The binder covered a surface made of an exposed strand and a neighboring helix on a DUF1652 domain-containing protein from Pseudomonas. It was a nanobody, numbered here sequentially along its chain, and it engaged the target mainly through its CDR3 loop.

Target sequence: MSVPFLSTLEIRNLIERALLPDLCTCECTDGRTLDLTLQKLDDPAQKVVLNGIPLESLQSSRAIANLIGEARYLLVQGTTQRHRVSG

Starting nanobody: QVQLVESGGGLVQPGGSLRLSCAASGSSISTISMGWYRQAPGKQRELVAHINSGGSTNYADSVKGRFTISRDNAKNTVYLQMNSLKPEDTAVYYCNESPLNFLPLSVTISFGGDSWGQGTQVTVSS

A model of the two together, with the target as the first chain:
Amino acid sequence: MSVPFLSTLEIRNLIERALLPDLCTCECTDGRTLDLTLQKLDDPAQKVVLNGIPLESLQSSRAIANLIGEARYLLVQGTTQRHRVSG
Amino acid sequence: QVQLVESGGGLVQPGGSLRLSCAASGSSISTISMGWYRQAPGKQRELVAHINSGGSTNYADSVKGRFTISRDNAKNTVYLQMNSLKPEDTAVYYCNESPLNFLPLSVTISFGGDSWGQGTQVTVSS
Repeated sequence: MSVPFLSTLEIRNLIERALLPDLCTCECTDGRTLDLTLQKLDDPAQKVVLNGIPLESLQSSRAIANLIGEARYLLVQGTTQRHRVSG
Repeated sequence: QVQLVESGGGLVQPGGSLRLSCAASGSSISTISMGWYRQAPGKQRELVAHINSGGSTNYADSVKGRFTISRDNAKNTVYLQMNSLKPEDTAVYYCNESPLNFLPLSVTISFGGDSWGQGTQVTVSS
């Protein structure tokens, strides 16, 4: 009998808490995919949205840690784009 | 302080080919995973191809076998060779950093707030 590594709620809570103090919300309205919004606490224009993350891809601690790291990396990329234009 | 400039777009007939260029200046992109994104009118921007620093590539299913991403680190440039173009490929194409290899290409990535620059328009008309 296959049992998920963590429940959807546990996965959402783990991700949201791991990304503090930045503002992360995770939603799973279809029971199969996760939508993640990550936004810098002190700069709301710096945000990234990941839609359609398959929950089946989040069935290990390594997979969840990789997602957390990827979201952080992509948030920094948004900041980099702001500084791309040389004066 | 990286500036990215897309070029190479244009009007092409179905079945035609175009090669897009993404020229970087200010800093080297040789250690950065890079991607091509496109946005059609009224649709979300989607990642269609990416290449990591080691040269590994991945493609969205809609473009596999038709598009090829490559990089020339000596010219600090990333390319997208687009073959067998279809009307549904019509969009503005942008280059930018791409996610690491951990995310499935089915995941849609959006960045808040900032302009992606002008991109380069590709129009495939029947």

All structures and binding changes described here were computed, not measured. Each mutant was built from and compared with the reference, the best design so far, initially the starting nanobody. Edited residues always belong to the binder, and their contact partners to the target.

## Mutant 1

The edits were Glu97 to Thr, Phe102 to Lys, Pro104 to Met and Asp114 to Glu. Glu97 had hydrogen-bonded to Tyr73, Phe102 had touched Asn66, Pro104 had rested on Pro54, and Asp114 had formed a salt bridge with Arg82. Predicted affinity decreased. No reliable pose emerged, leaving the cause unclear.

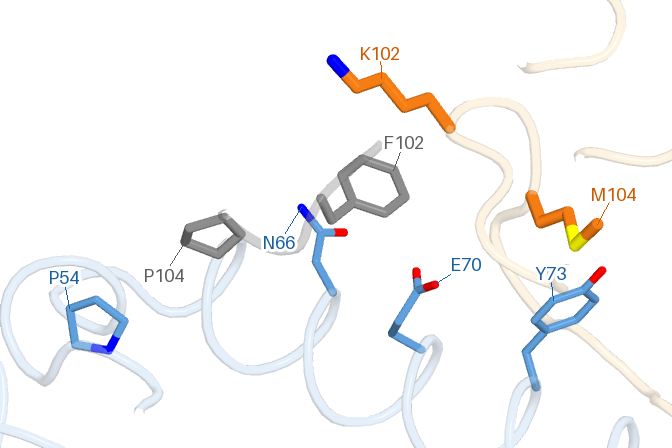
Pro104 to Met and Phe102 to Lys overlaid on the reference pose, with old side chains gray, new ones orange, and target Pro54, Asn66 and Glu70 blue. These views use one predicted model apiece and draw its polar contacts as dashes; the text goes by what most predictions agree on, which may be fewer bonds.

## Mutant 2

Ile109 to Thr and Ser110 to Arg altered residues that had, respectively, packed against Leu50 and paired backbones with Val49. The mutant underperformed in silico. Its placement was uncertain, but polar threonine may have suited Leu50 less well than isoleucine.

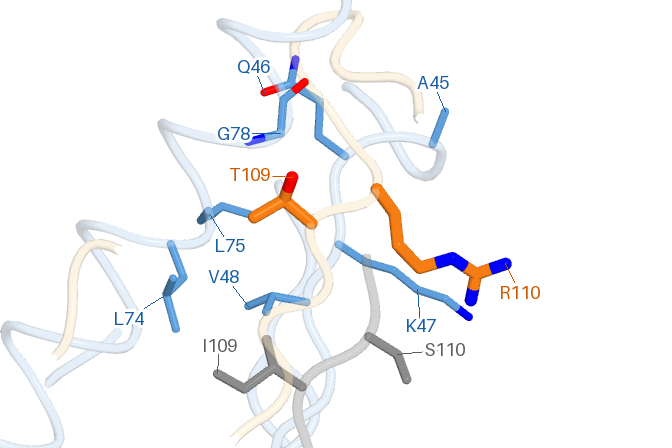
Ser110 to Arg and Ile109 to Thr, overlaid near target Lys47, Val48 and Leu74.

## Mutant 3

This mutant combined Pro99 to Thr, Leu100 to Arg, Val107 to Phe and Asp114 to Trp. Pro99 had grazed Glu70 and Leu74, Leu100 had bonded to Glu70 through its backbone, Val107 had contacted Leu50 and Ile53, and Asp114 had paired with Arg82. The combination was expected to reduce affinity. Without a dependable pose, crowding at position 107 was only one possible explanation.

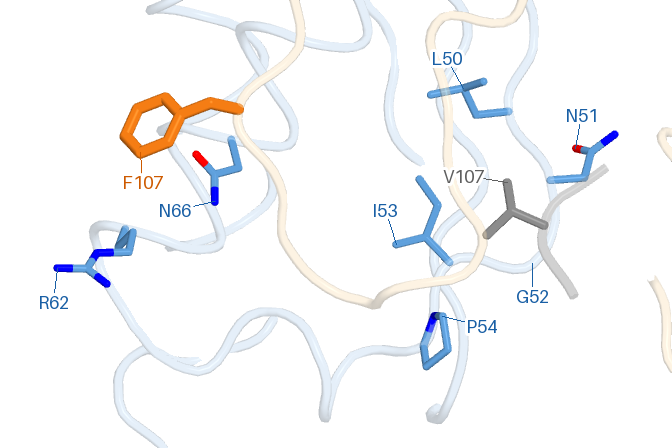
Val107 to Phe, overlaid near target Leu50 and Ile53.

## Mutant 4

Glu97 to Gln removed a charge beside Tyr73 and Gln77, while Asp114 to Glu lengthened the partner of Arg82. Predicted affinity was essentially unchanged, and the reference stayed. The pose was unresolved, although both edits preserved polar character.

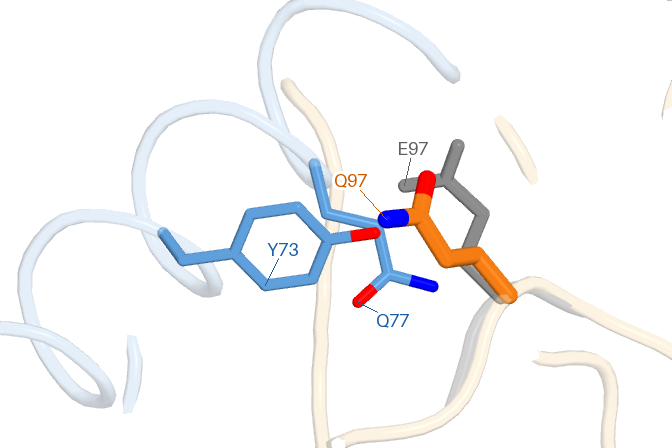
Glu97 to Gln, overlaid near target Tyr73 and Gln77.

## Mutant 5

Glu97 to Arg reversed the charge beside Tyr73 and Gln77, and Phe102 to Tyr added a hydroxyl to the ring touching Asn66. Predicted affinity increased greatly, and this mutant became the reference.

Arg97 hydrogen-bonded to the backbone of Leu74 and Gln77 and lay against Gln77 and Gly78. Tyr102 still touched Asn66 and added packing and a bond from its backbone to Glu70. Arginine's long reach and hydrogen-bond donors probably suited the carbonyls near the helix end, though neither edit was tested alone.

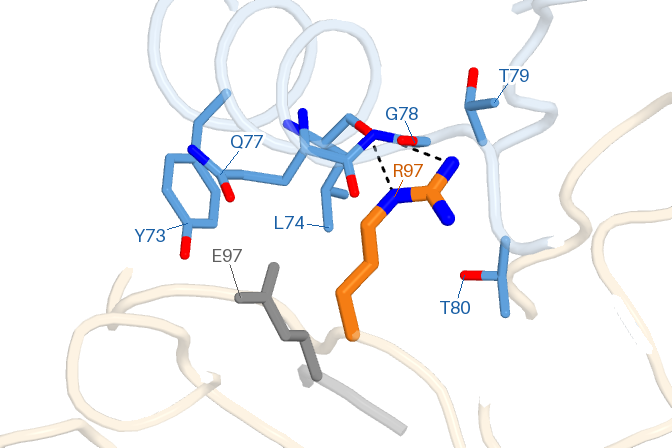
Glu97 to Arg with target Leu74, Gln77 and Gly78.

## Mutant 6

Leu100 to Met changed a residue against Glu70 and Tyr73, and Gly113 to Trp enlarged one that skimmed Ala45. This pair underperformed in silico. Met100 kept its backbone bond but stopped packing against Glu70, Trp113 found no stable partner, and binder Tyr102 lost its contacts. The added bulk apparently offered nothing in return.

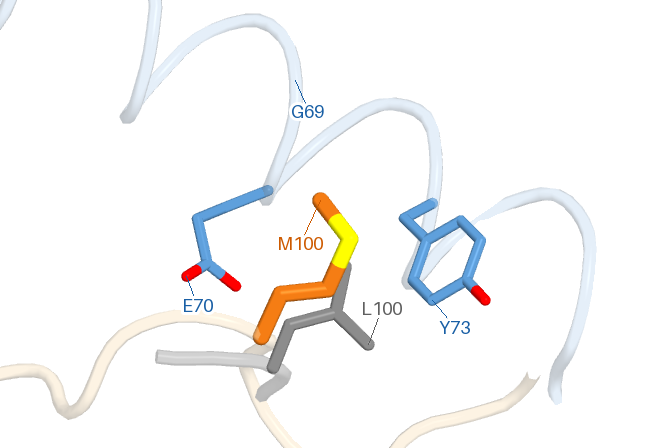
Leu100 to Met with target Glu70 and Tyr73.

## Mutant 7

Arg97 to Glu and Tyr102 to Ser replaced the side chain bonded to the helix backbone and the ring against Asn66 and Glu70. Predicted affinity decreased sharply. No trustworthy pose was obtained, but glutamate cannot donate arginine's hydrogen bonds, which plausibly contributed.

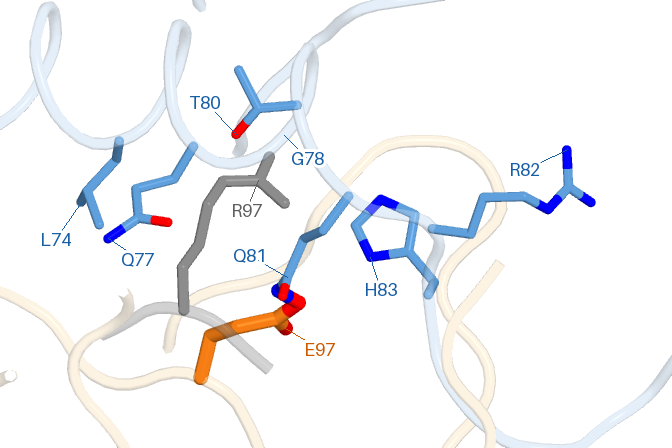
Arg97 to Glu with target Leu74, Gln77 and Gly78.

## Mutant 8

Arg97 to Glu came with Ile109 to Leu, Ser110 to Asn and Gly113 to Ala. The old residues had met the helix backbone, Leu50, Val49 and, faintly, Ala45. The mutant underperformed in silico by a wide margin. Leu109 and Asn110 maintained the strand contacts, whereas Glu97 only packed against Gln77, and binder Ser33 and Tyr102 lost backbone bonds. The likely weakness lay along the helix.

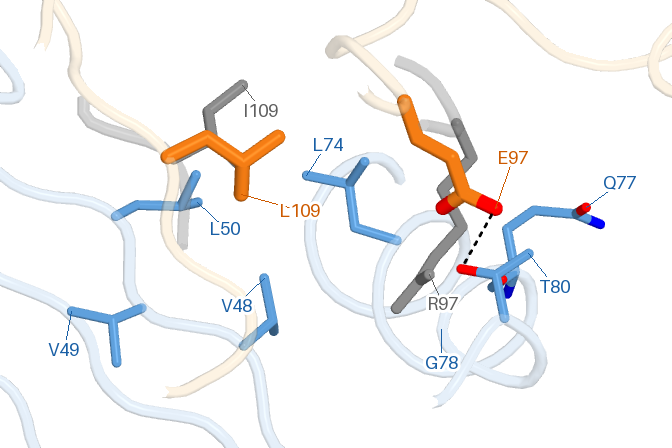
Arg97 to Glu and Ile109 to Leu with target Leu50, Leu74 and Gln77.

## Mutant 9

The edits were Ile32 to Gln, Ser98 to Gly, Tyr102 to Phe and Phe111 to Leu. The first two residues had brushed the helix, Tyr102 had engaged Asn66 and Glu70, and Phe111 had spanned Val48 and Leu74. Together they were expected to reduce affinity. Phe102 lost Glu70, while Leu111 kept both partners but perhaps filled the space less fully.

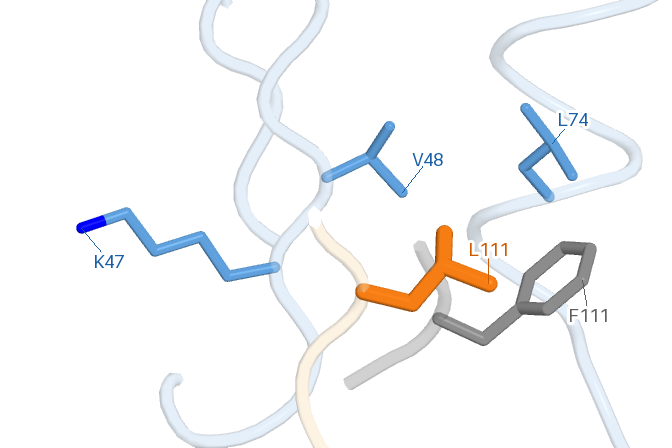
Phe111 to Leu with target Val48 and Leu74.

## Mutant 10

Leu103 to Met, Thr108 to Ser, Phe111 to Pro and Gly113 to Tyr came together. Leu103 had touched Leu50 and Glu70, Thr108 had paired backbones with Asn51, Phe111 had contacted Val48 and Leu74, and Gly113 had grazed Ala45. A large decrease in predicted affinity followed. The pose was uncertain, but proline, lacking a backbone NH, may have disrupted the strand pairing.

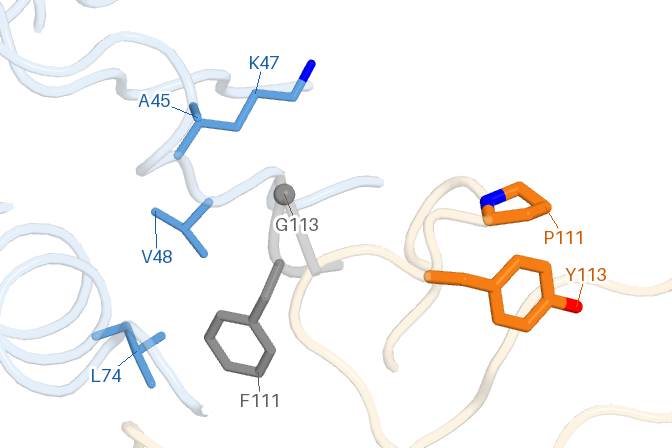
Gly113 to Tyr and Phe111 to Pro, overlaid near target Ala45, Val48 and Leu74.

## Mutant 11

Ser33 to Gly changed a CDR1 residue whose backbone bonded to Tyr73, and Phe111 to Asn replaced the ring against Val48 and Leu74. The mutant strongly underperformed in silico. It could not be placed reliably, though a polar amide probably matched those hydrophobic partners poorly.

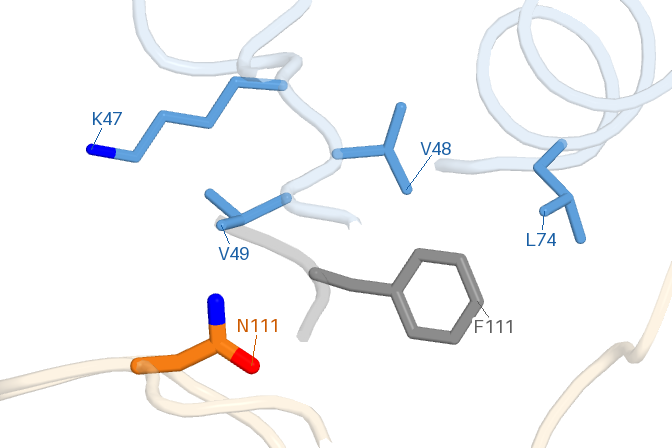
Phe111 to Asn, overlaid near target Val48 and Leu74.

## Mutant 12

The edits were Thr31 to Asn, Leu100 to Phe, Leu105 to Pro and Thr108 to Val. Thr31 had grazed Tyr73, Leu100 had contacted Glu70 and Tyr73, Leu105 had lacked a steady partner, and Thr108 had paired with Asn51. Predicted affinity increased, and all four edits entered the reference.

Phe100 lay against Tyr73, and positions 100 and 108 kept their backbone bonds. Binder Ser33 gained a hydrogen bond to Tyr73 and binder Ser106 one to the Gly52 backbone, although Tyr102 lost its contacts. Pro105, still without a partner, may have stiffened the loop, and valine favors strands, but no single edit could be credited.

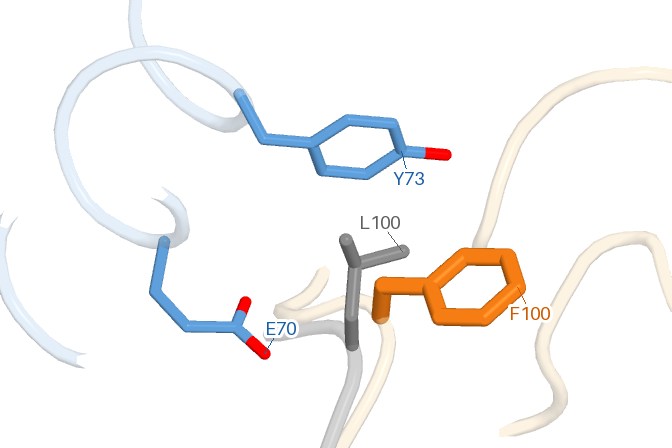
Leu100 to Phe with target Glu70 and Tyr73.

## Mutant 13

Ser33 to Trp enlarged a residue hydrogen-bonded to Tyr73, and Asp114 to Ile changed one that by now lacked a stable contact. Predicted affinity decreased steeply. With no clear pose, a reasonable guess was that tryptophan could not fit serine's place against Tyr73.

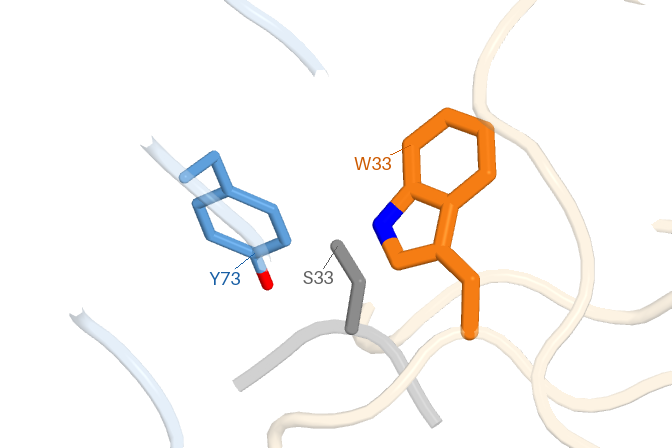
Ser33 to Trp with target Tyr73.

## Mutant 14

Ile32 to Leu and Leu103 to Ile exchanged isomers. Ile32 had rested on Gln77 and Gln81, and Leu103 on Leu50 and Glu70. These edits were expected to reduce affinity greatly. The binder shifted, Leu32 only brushed Tyr73, and Ile103 lost steady contact. Side-chain branching seemed to matter as well as hydrophobicity.

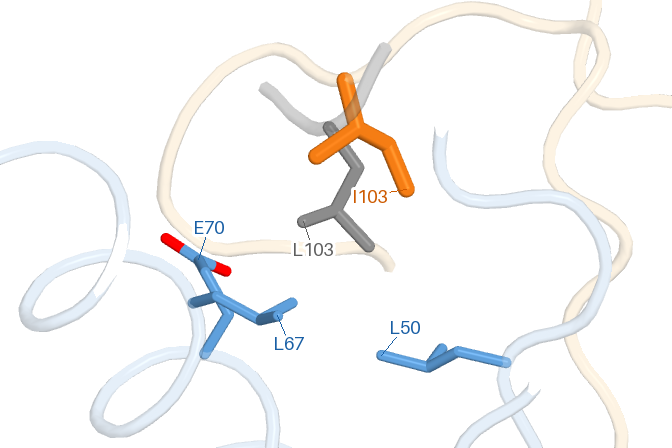
Leu103 to Ile with target Leu50, Leu67 and Glu70.

## Mutant 15

Arg97 to Gln shortened the donor to the Leu74 backbone, and Pro104 to Val replaced the ring against Pro54. In silico, the mutant underperformed severely. Its pose was unresolved, but glutamine may have lacked the necessary reach or charge, and valine may have loosened the loop.

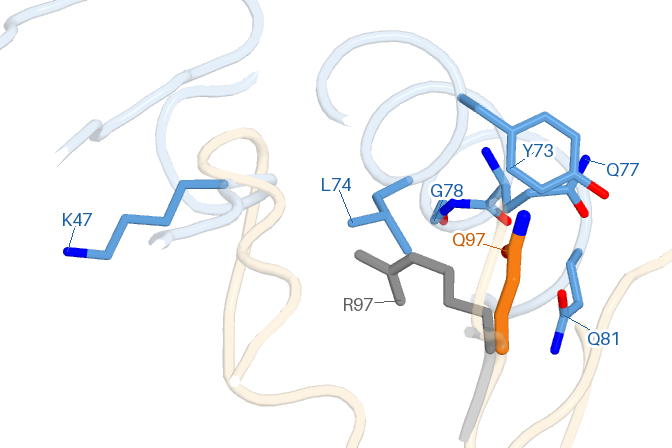
Arg97 to Gln, overlaid near target Leu74, Gln77 and Gly78.

## Mutant 16

This mutant carried Ile32 to Arg, Val107 to Tyr, Gly113 to Leu and Ser115 to Gln. Ile32 had touched Gln77 and Gln81, Val107 had met Leu50 and Ile53, and the others had made little or no contact. Predicted affinity decreased greatly. No convincing pose emerged, though tyrosine, like phenylalanine earlier, was possibly too large for position 107.

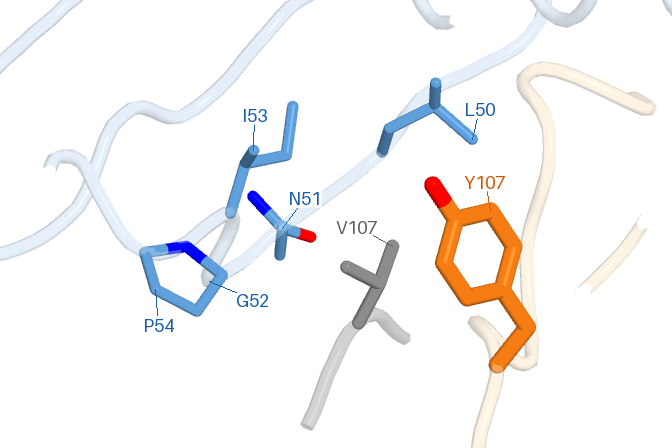
Val107 to Tyr, overlaid near target Leu50 and Ile53.

## Mutant 17

Asn101 to Ser and Ser110 to Thr altered residues whose backbones bonded to Glu70 and Val49, respectively. The mutant fell far short of the reference in predicted affinity. It had no reliable pose, and the earlier contacts did not explain so large a loss.

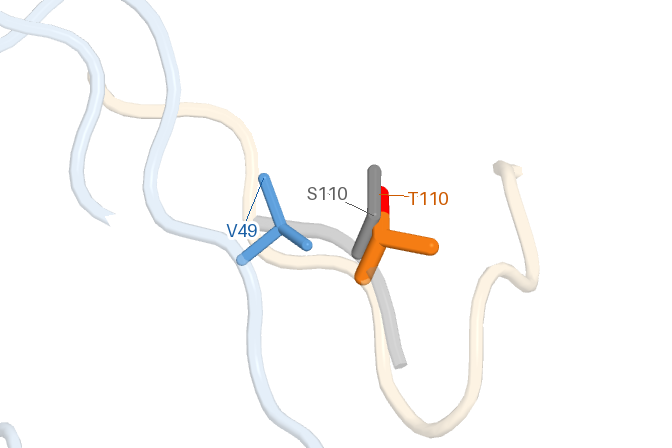
Ser110 to Thr with target Val49.

## Mutant 18

The edits were Ser33 to Arg, Ser98 to Thr, Pro99 to Ser and Asn101 to Ser. Ser33 had bonded to Tyr73, Ser98 had skimmed the helix, Pro99 had rested on Leu74, and Asn101 had bonded to Glu70. The set was expected to reduce affinity substantially. In a shifted pose, Ser99 bonded to Gln77, but Arg33 had no steady partner and binder Arg97 lost its bond to Leu74. The new contacts apparently could not replace the old hold on the helix.

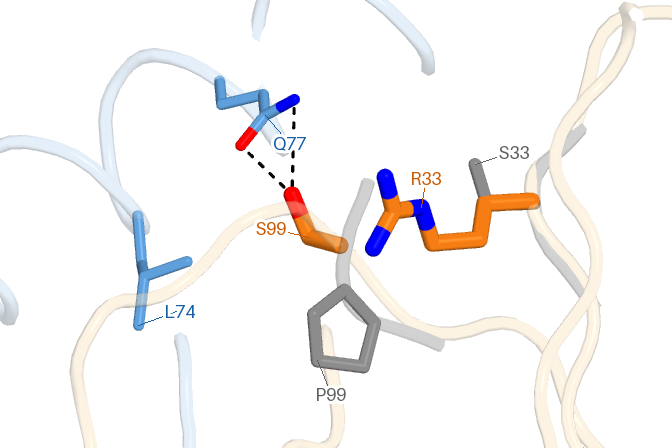
Pro99 to Ser and Ser33 to Arg near target Leu74 and Gln77, with the reference overlaid on the mutant's pose.

## Mutant 19

Ser110 to Tyr and Gly112 to Val enlarged residues that paired backbones with Val49 and Lys47, respectively. The mutant heavily underperformed in silico. Both bonds survived and both side chains added packing, but the binder moved, suggesting that the bulk compromised the overall fit.

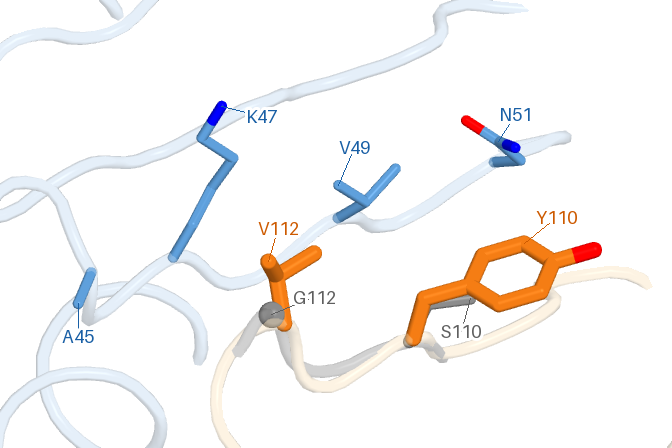
Ser110 to Tyr and Gly112 to Val with target Lys47 and Val49.

## What the target wanted

The best design was mutant 12, which far outperformed the start in silico. It carried Thr31 to Asn, Glu97 to Arg, Leu100 to Phe, Phe102 to Tyr, Leu105 to Pro and Thr108 to Val.

Final sequence: QVQLVESGGGLVQPGGSLRLSCAASGSSISNISMGWYRQAPGKQRELVAHINSGGSTNYADSVKGRFTISRDNAKNTVYLQMNSLKPEDTAVYYCNRSPFNYLPPSVVISFGGDSWGQGTQVTVSS

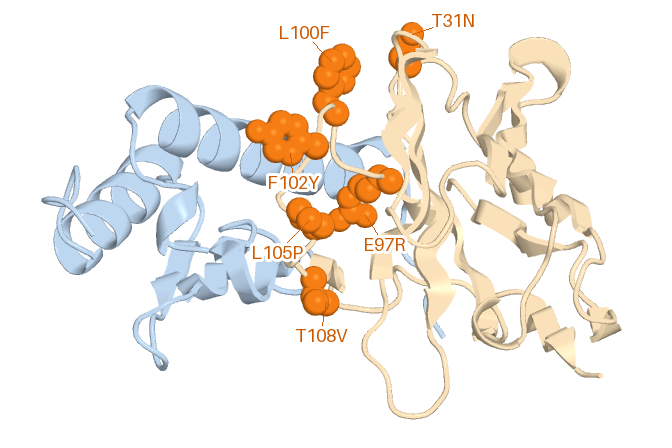
The final complex, with the target pale blue, the binder pale orange and side chains differing from the start as orange spheres.

Because edits always came in groups, preferences at single positions remained inferences. Along the target strand, the predictions favored backbone pairing through binder positions 108, 110 and 112, with small residues at the latter two. They also favored closely fitting hydrophobic side chains, binder Leu103, Val107, Ile109 and Phe111, over the patch formed by target Val48, Leu50, Ile53 and Leu74.

Along the helix, they favored a long hydrogen-bond donor, Arg97, reaching the target backbone. Small Ser33 and aromatic Phe100 met target Tyr73, with Ile32 against target Gln77 and Gln81. The predictions argued against acidic or shorter replacements for Arg97, bulk at 33, 107, 110, 112 or 113, altered branching at 32 and 103, and proline or a polar residue at 111.